The target was a putative pterin-4-alpha-carbinolamine dehydratase.

Target sequence: MSKLTEQSCESCRADAPQVTDSEKQDLIRQLPDWDIVELDDEPQLRRQFKFRNFAEAQVFTNKVADMAEEEGHHPAILLEYGKVTVRWWTHKIGGLHKNDFIMAARTDQAYQQQE

Starting minibinder sequence: SLKEEIAALKKEHDEIFEAFWEANDFHIKFERLYRNLKQAGLLSEEEKKRFRRELRYQEKQLRKMQRTAQRMEERIQELKRQQ

Structure prediction before any mutation:
Amino acid sequence: MSKLTEQSCESCRADAPQVTDSEKQDLIRQLPDWDIVELDDEPQLRRQFKFRNFAEAQVFTNKVADMAEEEGHHPAILLEYGKVTVRWWTHKIGGLHKNDFIMAARTDQAYQQQE
Amino acid sequence: SLKEEIAALKKEHDEIFEAFWEANDFHIKFERLYRNLKQAGLLSEEEKKRFRRELRYQEKQLRKMQRTAQRMEERIQELKRQQ
């Protein structure tokens, strides 16, 4: 399976199937710091990112938000003192699409480049 | 001195912040264990209640540590304005 960081997001129809359990296992191996969690009865990708202070956390938050706007696919971002929590899922299908894993991988890249 | 007080607070801030991240990492792993056991059908209702209670306790302690680190940073900034 090609690297998630080399892939582009694709259009997702409202009736698109969620990723299968087999696909989740394969994709999550590329995202070892992310968890798949059930929130509001929907599976979501979630990771927490640490920062030395609020200003650096804010810079990262804005990078993720800019990336989301560019791709037309939006996460939940919680900015706290020294910590940012990012959750990716696909609203229109109520769960996980491959795009969510692609965006999670790009979120990791943004963090690594800032670190 | 003011300089010495700032240095001591920076050290305390860094120590509590490192402890916060260690506790946060443990909390993530503990939550993951709970989810895996629950999904596997290996927990009674009483065991689920005990796990949820412990998770809430950990969340409370994490918020307390986070607020403490934030207050130290605010105090450091206040003291720097007096220099």

All structures and effects on binding were computed rather than measured.

## Mutant 1

The starting binder received K10E, E73D and Q83L. Only E73 had a steady target contact, against Y81. The variant was predicted to keep roughly the affinity of the starting design, which remained the running best. D73 still lay against Y81 and added a hydrogen bond, suggesting that a shorter acid could serve here.

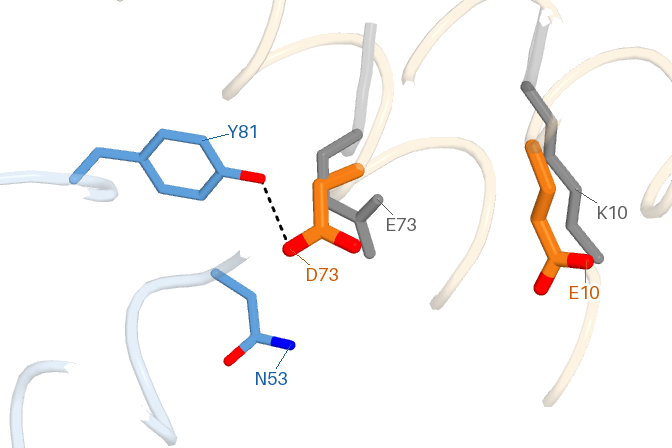
E73D and K10E with target N53 and Y81 (old side chains gray, new ones orange, target residues blue). Here and below, any dashes link polar atoms that lie close in one sampled model; the text counts only contacts that most of the models share.

## Mutant 2

H13V, W21Y and Q70M altered a hydrogen bond to target Y81 (H13) and packing against F49, K50 and K83 (W21) and Y81 (Q70). In this binder, the substitutions sharply reduced predicted binding. No reliable complex emerged, and the loss could not be assigned to any one change.

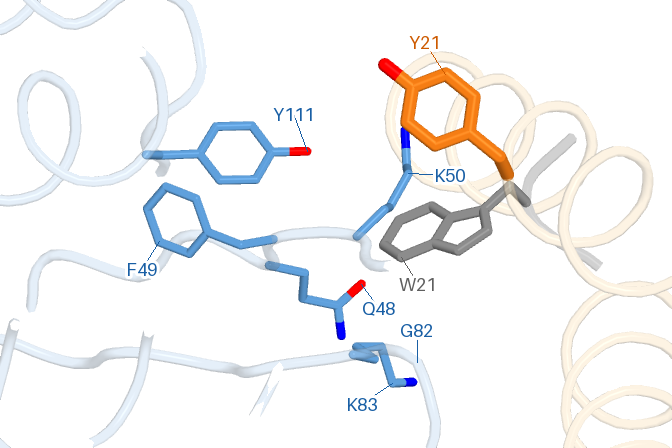
W21Y with target F49, K50 and K83.

## Mutant 3

N24S shortened a residue hydrogen-bonded to target Q48 and K83, while A69F enlarged one that grazed Y81. For this variant, the predicted affinity declined. S24 rested against target K50 and F69 against Y81, but binder H13 lost its bond to Y81, and F17 and F20 lost contact with G82 and K83, respectively. The new packing apparently did not compensate.

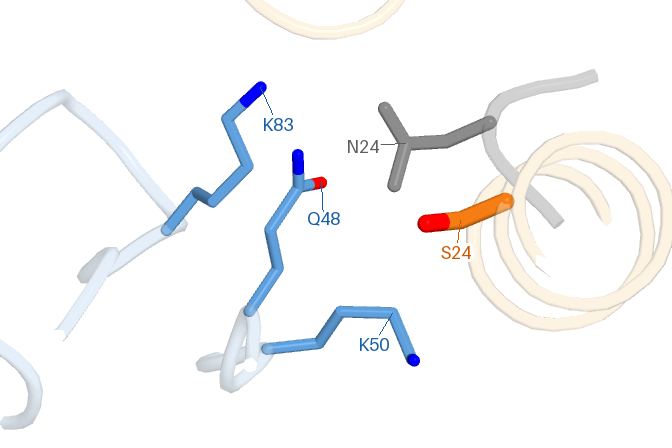
N24S with target Q48, K50 and K83.

## Mutant 4

E31N and R35L replaced residues salt-bridged to target R46 and D35, respectively; R35 also touched V37. In silico, affinity declined relative to the running best. N31 only brushed R46, as L35 did I36 and V37. Losing the ion pairs probably outweighed any relief of repulsion between binder R35 and target R46.

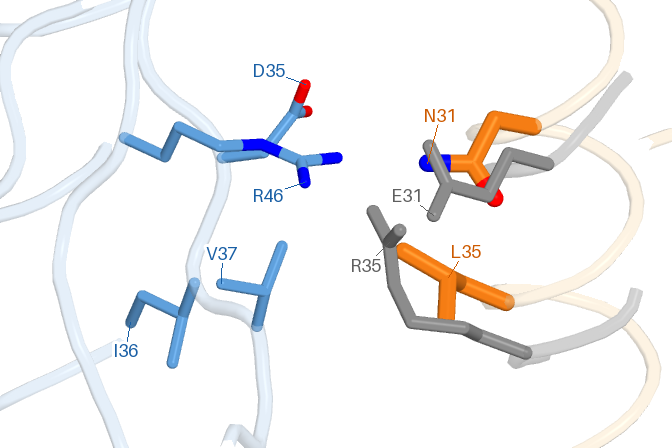
R35L and E31N with target D35, I36, V37 and R46.

## Mutant 5

R32P and Q66Y changed residues that formed a salt bridge with target D35 and a hydrogen bond to the Y81 backbone, respectively. The variant was predicted to lose much of its affinity and could not be placed reliably. Proline may have disrupted the first helix, and tyrosine may have been too bulky.

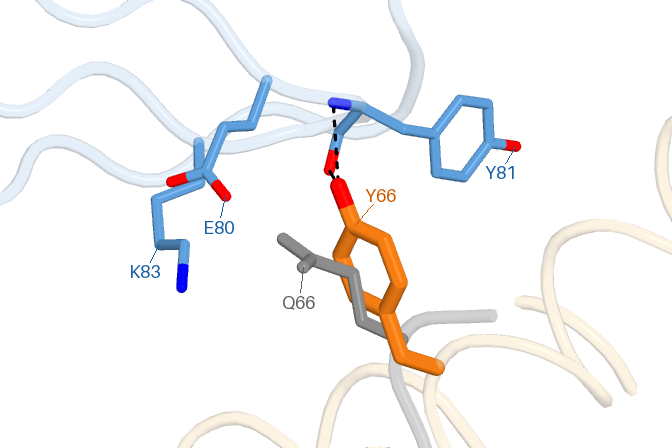
Q66Y with target E80, Y81 and K83.

## Mutant 6

Q39E introduced a charge at a first-helix position without steady target contact. In this binder, it did not appreciably alter predicted binding. Binder Q66 gained packing against target Y81, but E39 stayed uninvolved, which probably explained the tolerance.

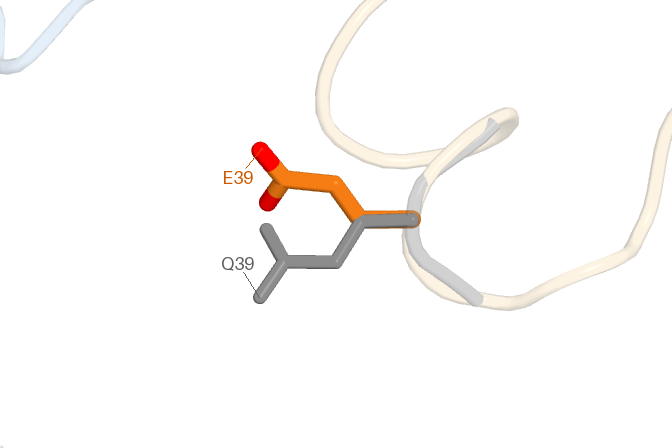
Q39E, with no target residue near enough to draw.

## Mutant 7

N24S alone replaced the amide bonded to target Q48 and K83. For this variant, the computed affinity declined. Serine scarcely reached Q48 and seemed too short to engage these strands, which may also have contributed to the result of mutant 3.

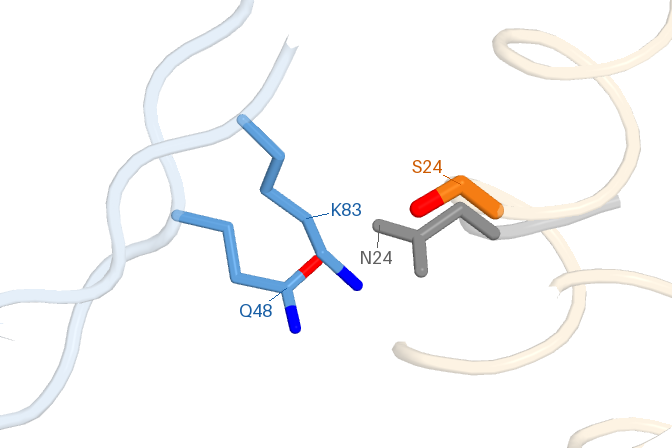
N24S with target Q48 and K83.

## Mutant 8

H13D, I28N and Q66L replaced two hydrogen-bond partners of target Y81 (H13 and Q66) and a hydrophobic contact with Q48 (I28). In silico, affinity fell far below that of the running best. No dependable complex was obtained, so disruption around Y81 was only a plausible cause.

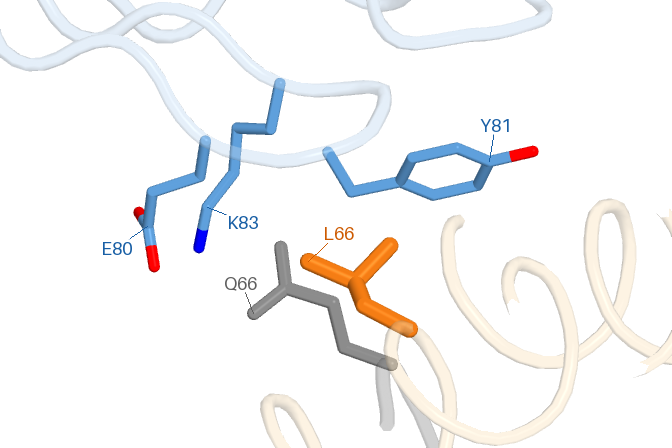
Q66L with target E80, Y81 and K83.

## Mutant 9

F20L replaced an aromatic ring lying against target K83. The variant was predicted to lose affinity. L20 made no steady contact, and binder W21 lost its packing with F49 and K83, although E73 gained a hydrogen bond to Y81. The ring probably both covered the lysine's aliphatic stem and helped position W21.

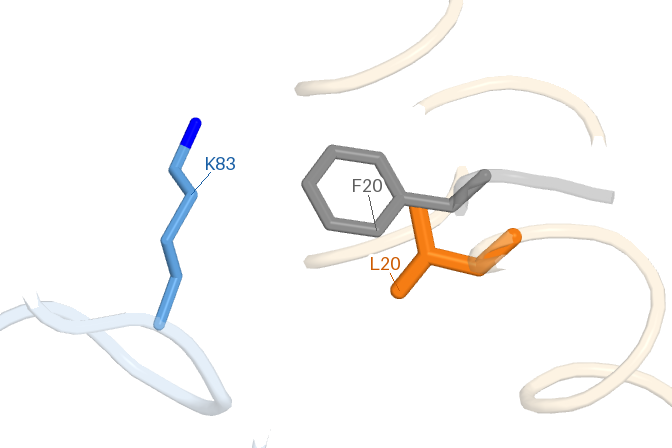
F20L with target K83.

## Mutant 10

Q66I changed only the glutamine bonded to the backbone of target Y81. In this binder, it greatly reduced predicted binding, leaving no credible binding mode. Since the tyrosine and leucine mutants had fared similarly, the amide's hydrogen bond probably helped anchor the second helix.

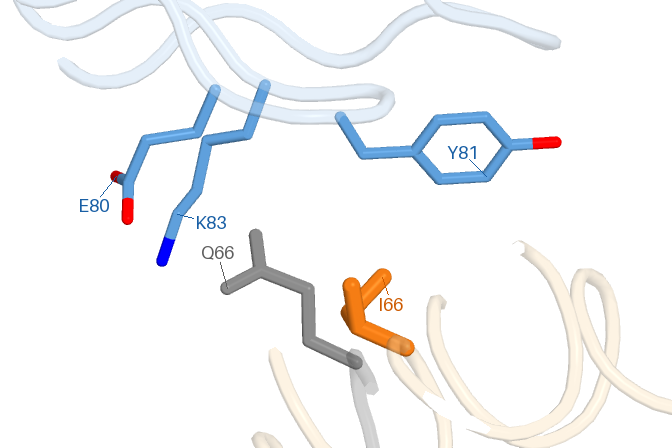
Q66I with target E80, Y81 and K83.

## Mutant 11

R32M replaced an arginine salt-bridged to target D35. For this variant, the predicted affinity held steady, and the starting design remained the running best. M32 lay against D35, binder R35 exchanged its D35 salt bridge for a hydrogen bond to the target E38 backbone, and binder E73 bonded to Y81. These contacts may have offset the lost ion pairs.

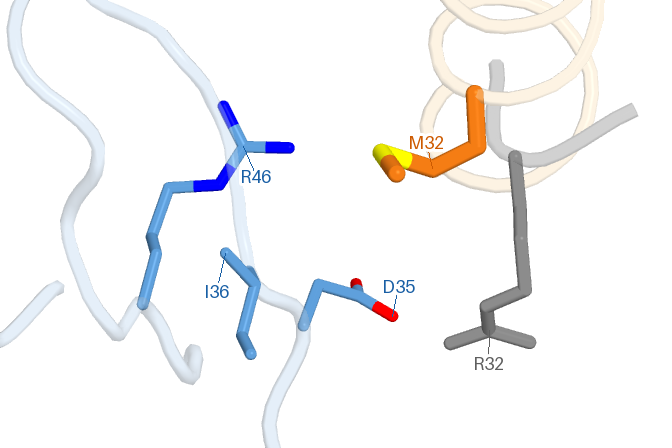
R32M with target D35, I36 and R46.

## Mutant 12

F17M, W21S and R50A came together. F17 had touched target R52 and G82, W21 had covered F49, K50 and K83, and R50 had no steady contact. In silico, affinity improved over the running best, and all three substitutions were carried forward. M17 retained R52 and S21 retained K50. Binder N24 now touched K50, D25 formed a salt bridge with it, and E73 bonded to Y81. Removing the bulky indole may have opened access to K50, although no substitution was tested alone.

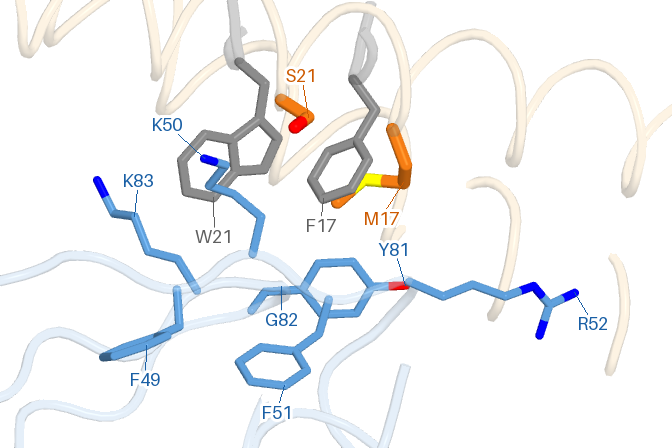
F17M and W21S with target F49, K50, R52, G82 and K83.

## Mutant 13

The new running best received F20R, S21W and E31A. F20 had lain against target K50 and K83, S21 against K50, and E31 had paired with R46. The variant was predicted to lose affinity severely. W21 touched K50, A31 made no steady contact, and R20 bonded to the Y81 backbone while sitting near the like-charged K83. Binder Q66 and N24 lost their bonds to Y81 and K83, respectively. Repulsion and lost polar contacts probably both contributed.

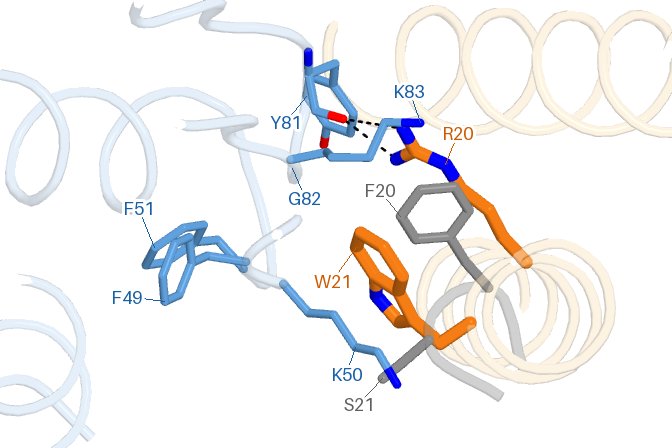
F20R and S21W with target K50, Y81 and K83.

## Mutant 14

F20I, D25Q and E31D altered the ring against target K50 and K83 and the acids paired with K50 and R46. In this binder, they strongly reduced predicted binding. Weaker packing and ion pairing were possible causes, but there was no trustworthy complex in which to distinguish them.

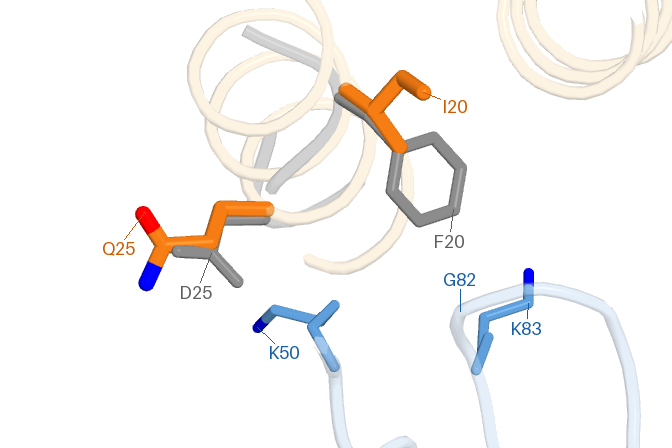
F20I and D25Q, overlaid on the earlier design's pose, with target K50, G82 and K83.

## Mutant 15

E73H replaced the carboxylate hydrogen-bonded to target Y81. For this variant, the predicted affinity declined steeply, and its placement became uncertain. The largely neutral imidazole was presumably a poorer hydrogen-bond acceptor for the tyrosine, or fitted it badly.

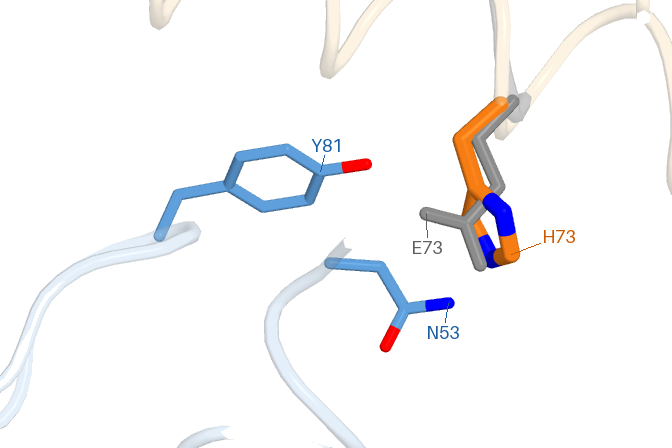
E73H, overlaid on the earlier design's pose, with target N53 and Y81.

## Mutant 16

E73D shortened the same partner of target Y81 by one methylene. In silico, affinity improved over the running best, and D73 was carried forward. The hydrogen bond persisted, so the contacts did not explain the gain, though a less flexible acid might cost less to immobilize. Mutant 1 had shown no such benefit, perhaps because of its different background or accompanying substitutions.

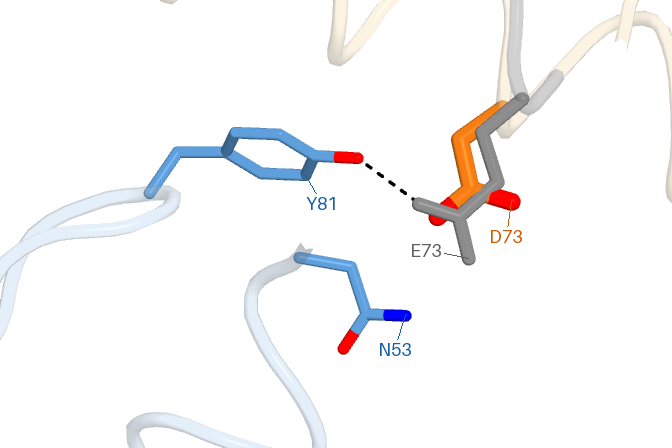
E73D with target N53 and Y81.

## Mutant 17

N24L was combined with F30Y. N24 had bonded to target Q48 and K83 and touched K50, whereas F30 had no steady contact. The variant was predicted to gain affinity, and both substitutions were kept. L24 nestled against K50 and K83, while Y30 stayed uninvolved. Binder S21 gained a hydrogen bond to K50 and D73 gained packing with Y81, although H13 lost a bond to the R52 backbone. Leucine, unlike the smaller serine, may have replaced hydrogen bonds with enough hydrophobic contact, but its effect was not isolated.

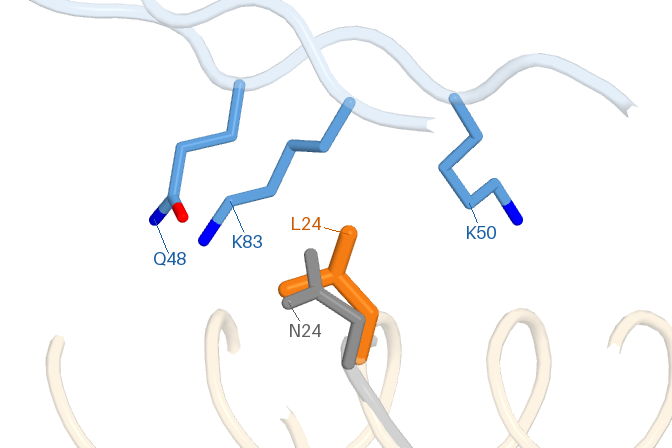
N24L with target Q48, K50 and K83.

## The final design and the target's preferences

Mutant 17 was the best overall. Carrying F17M, W21S, N24L, F30Y, R50A and E73D, it was predicted to bind far better than the starting design, with a confidently modelled interface.

Final sequence: SLKEEIAALKKEHDEIMEAFSEALDFHIKYERLYRNLKQAGLLSEEEKKAFRRELRYQEKQLRKMQRTAQRMDERIQELKRQQ

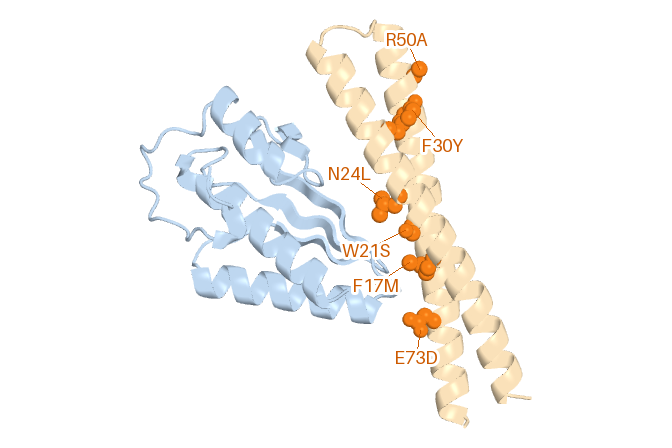
The final complex, with the target pale blue, the binder pale orange and the substituted side chains as orange spheres.

The predictions favored a binder that surrounded the target's loop residue Y81, with Q66 bonding to its backbone, H13 and an acid at position 73 (ultimately aspartate) supplying further hydrogen bonds, and A69 and Q70 providing packing. Target K50 and K83 were best met by aromatic F20 and, in the combinations tested, hydrophobic L24, small polar S21 and acidic D25. On the flanks, binder D14 and M17 engaged R52, I28 covered Q48, E31 paired with R46, and R32 and R35 paired with D35, although position 32 also accepted methionine.

The predictions disfavored losing the amide at binder position 66, the acid at 73 or the ring at 20, as well as shrinking 24 to serine or neutralizing 31 and 35 together. A helical proline and a positive charge beside target K83 also appeared best avoided, although each was tested only alongside other substitutions.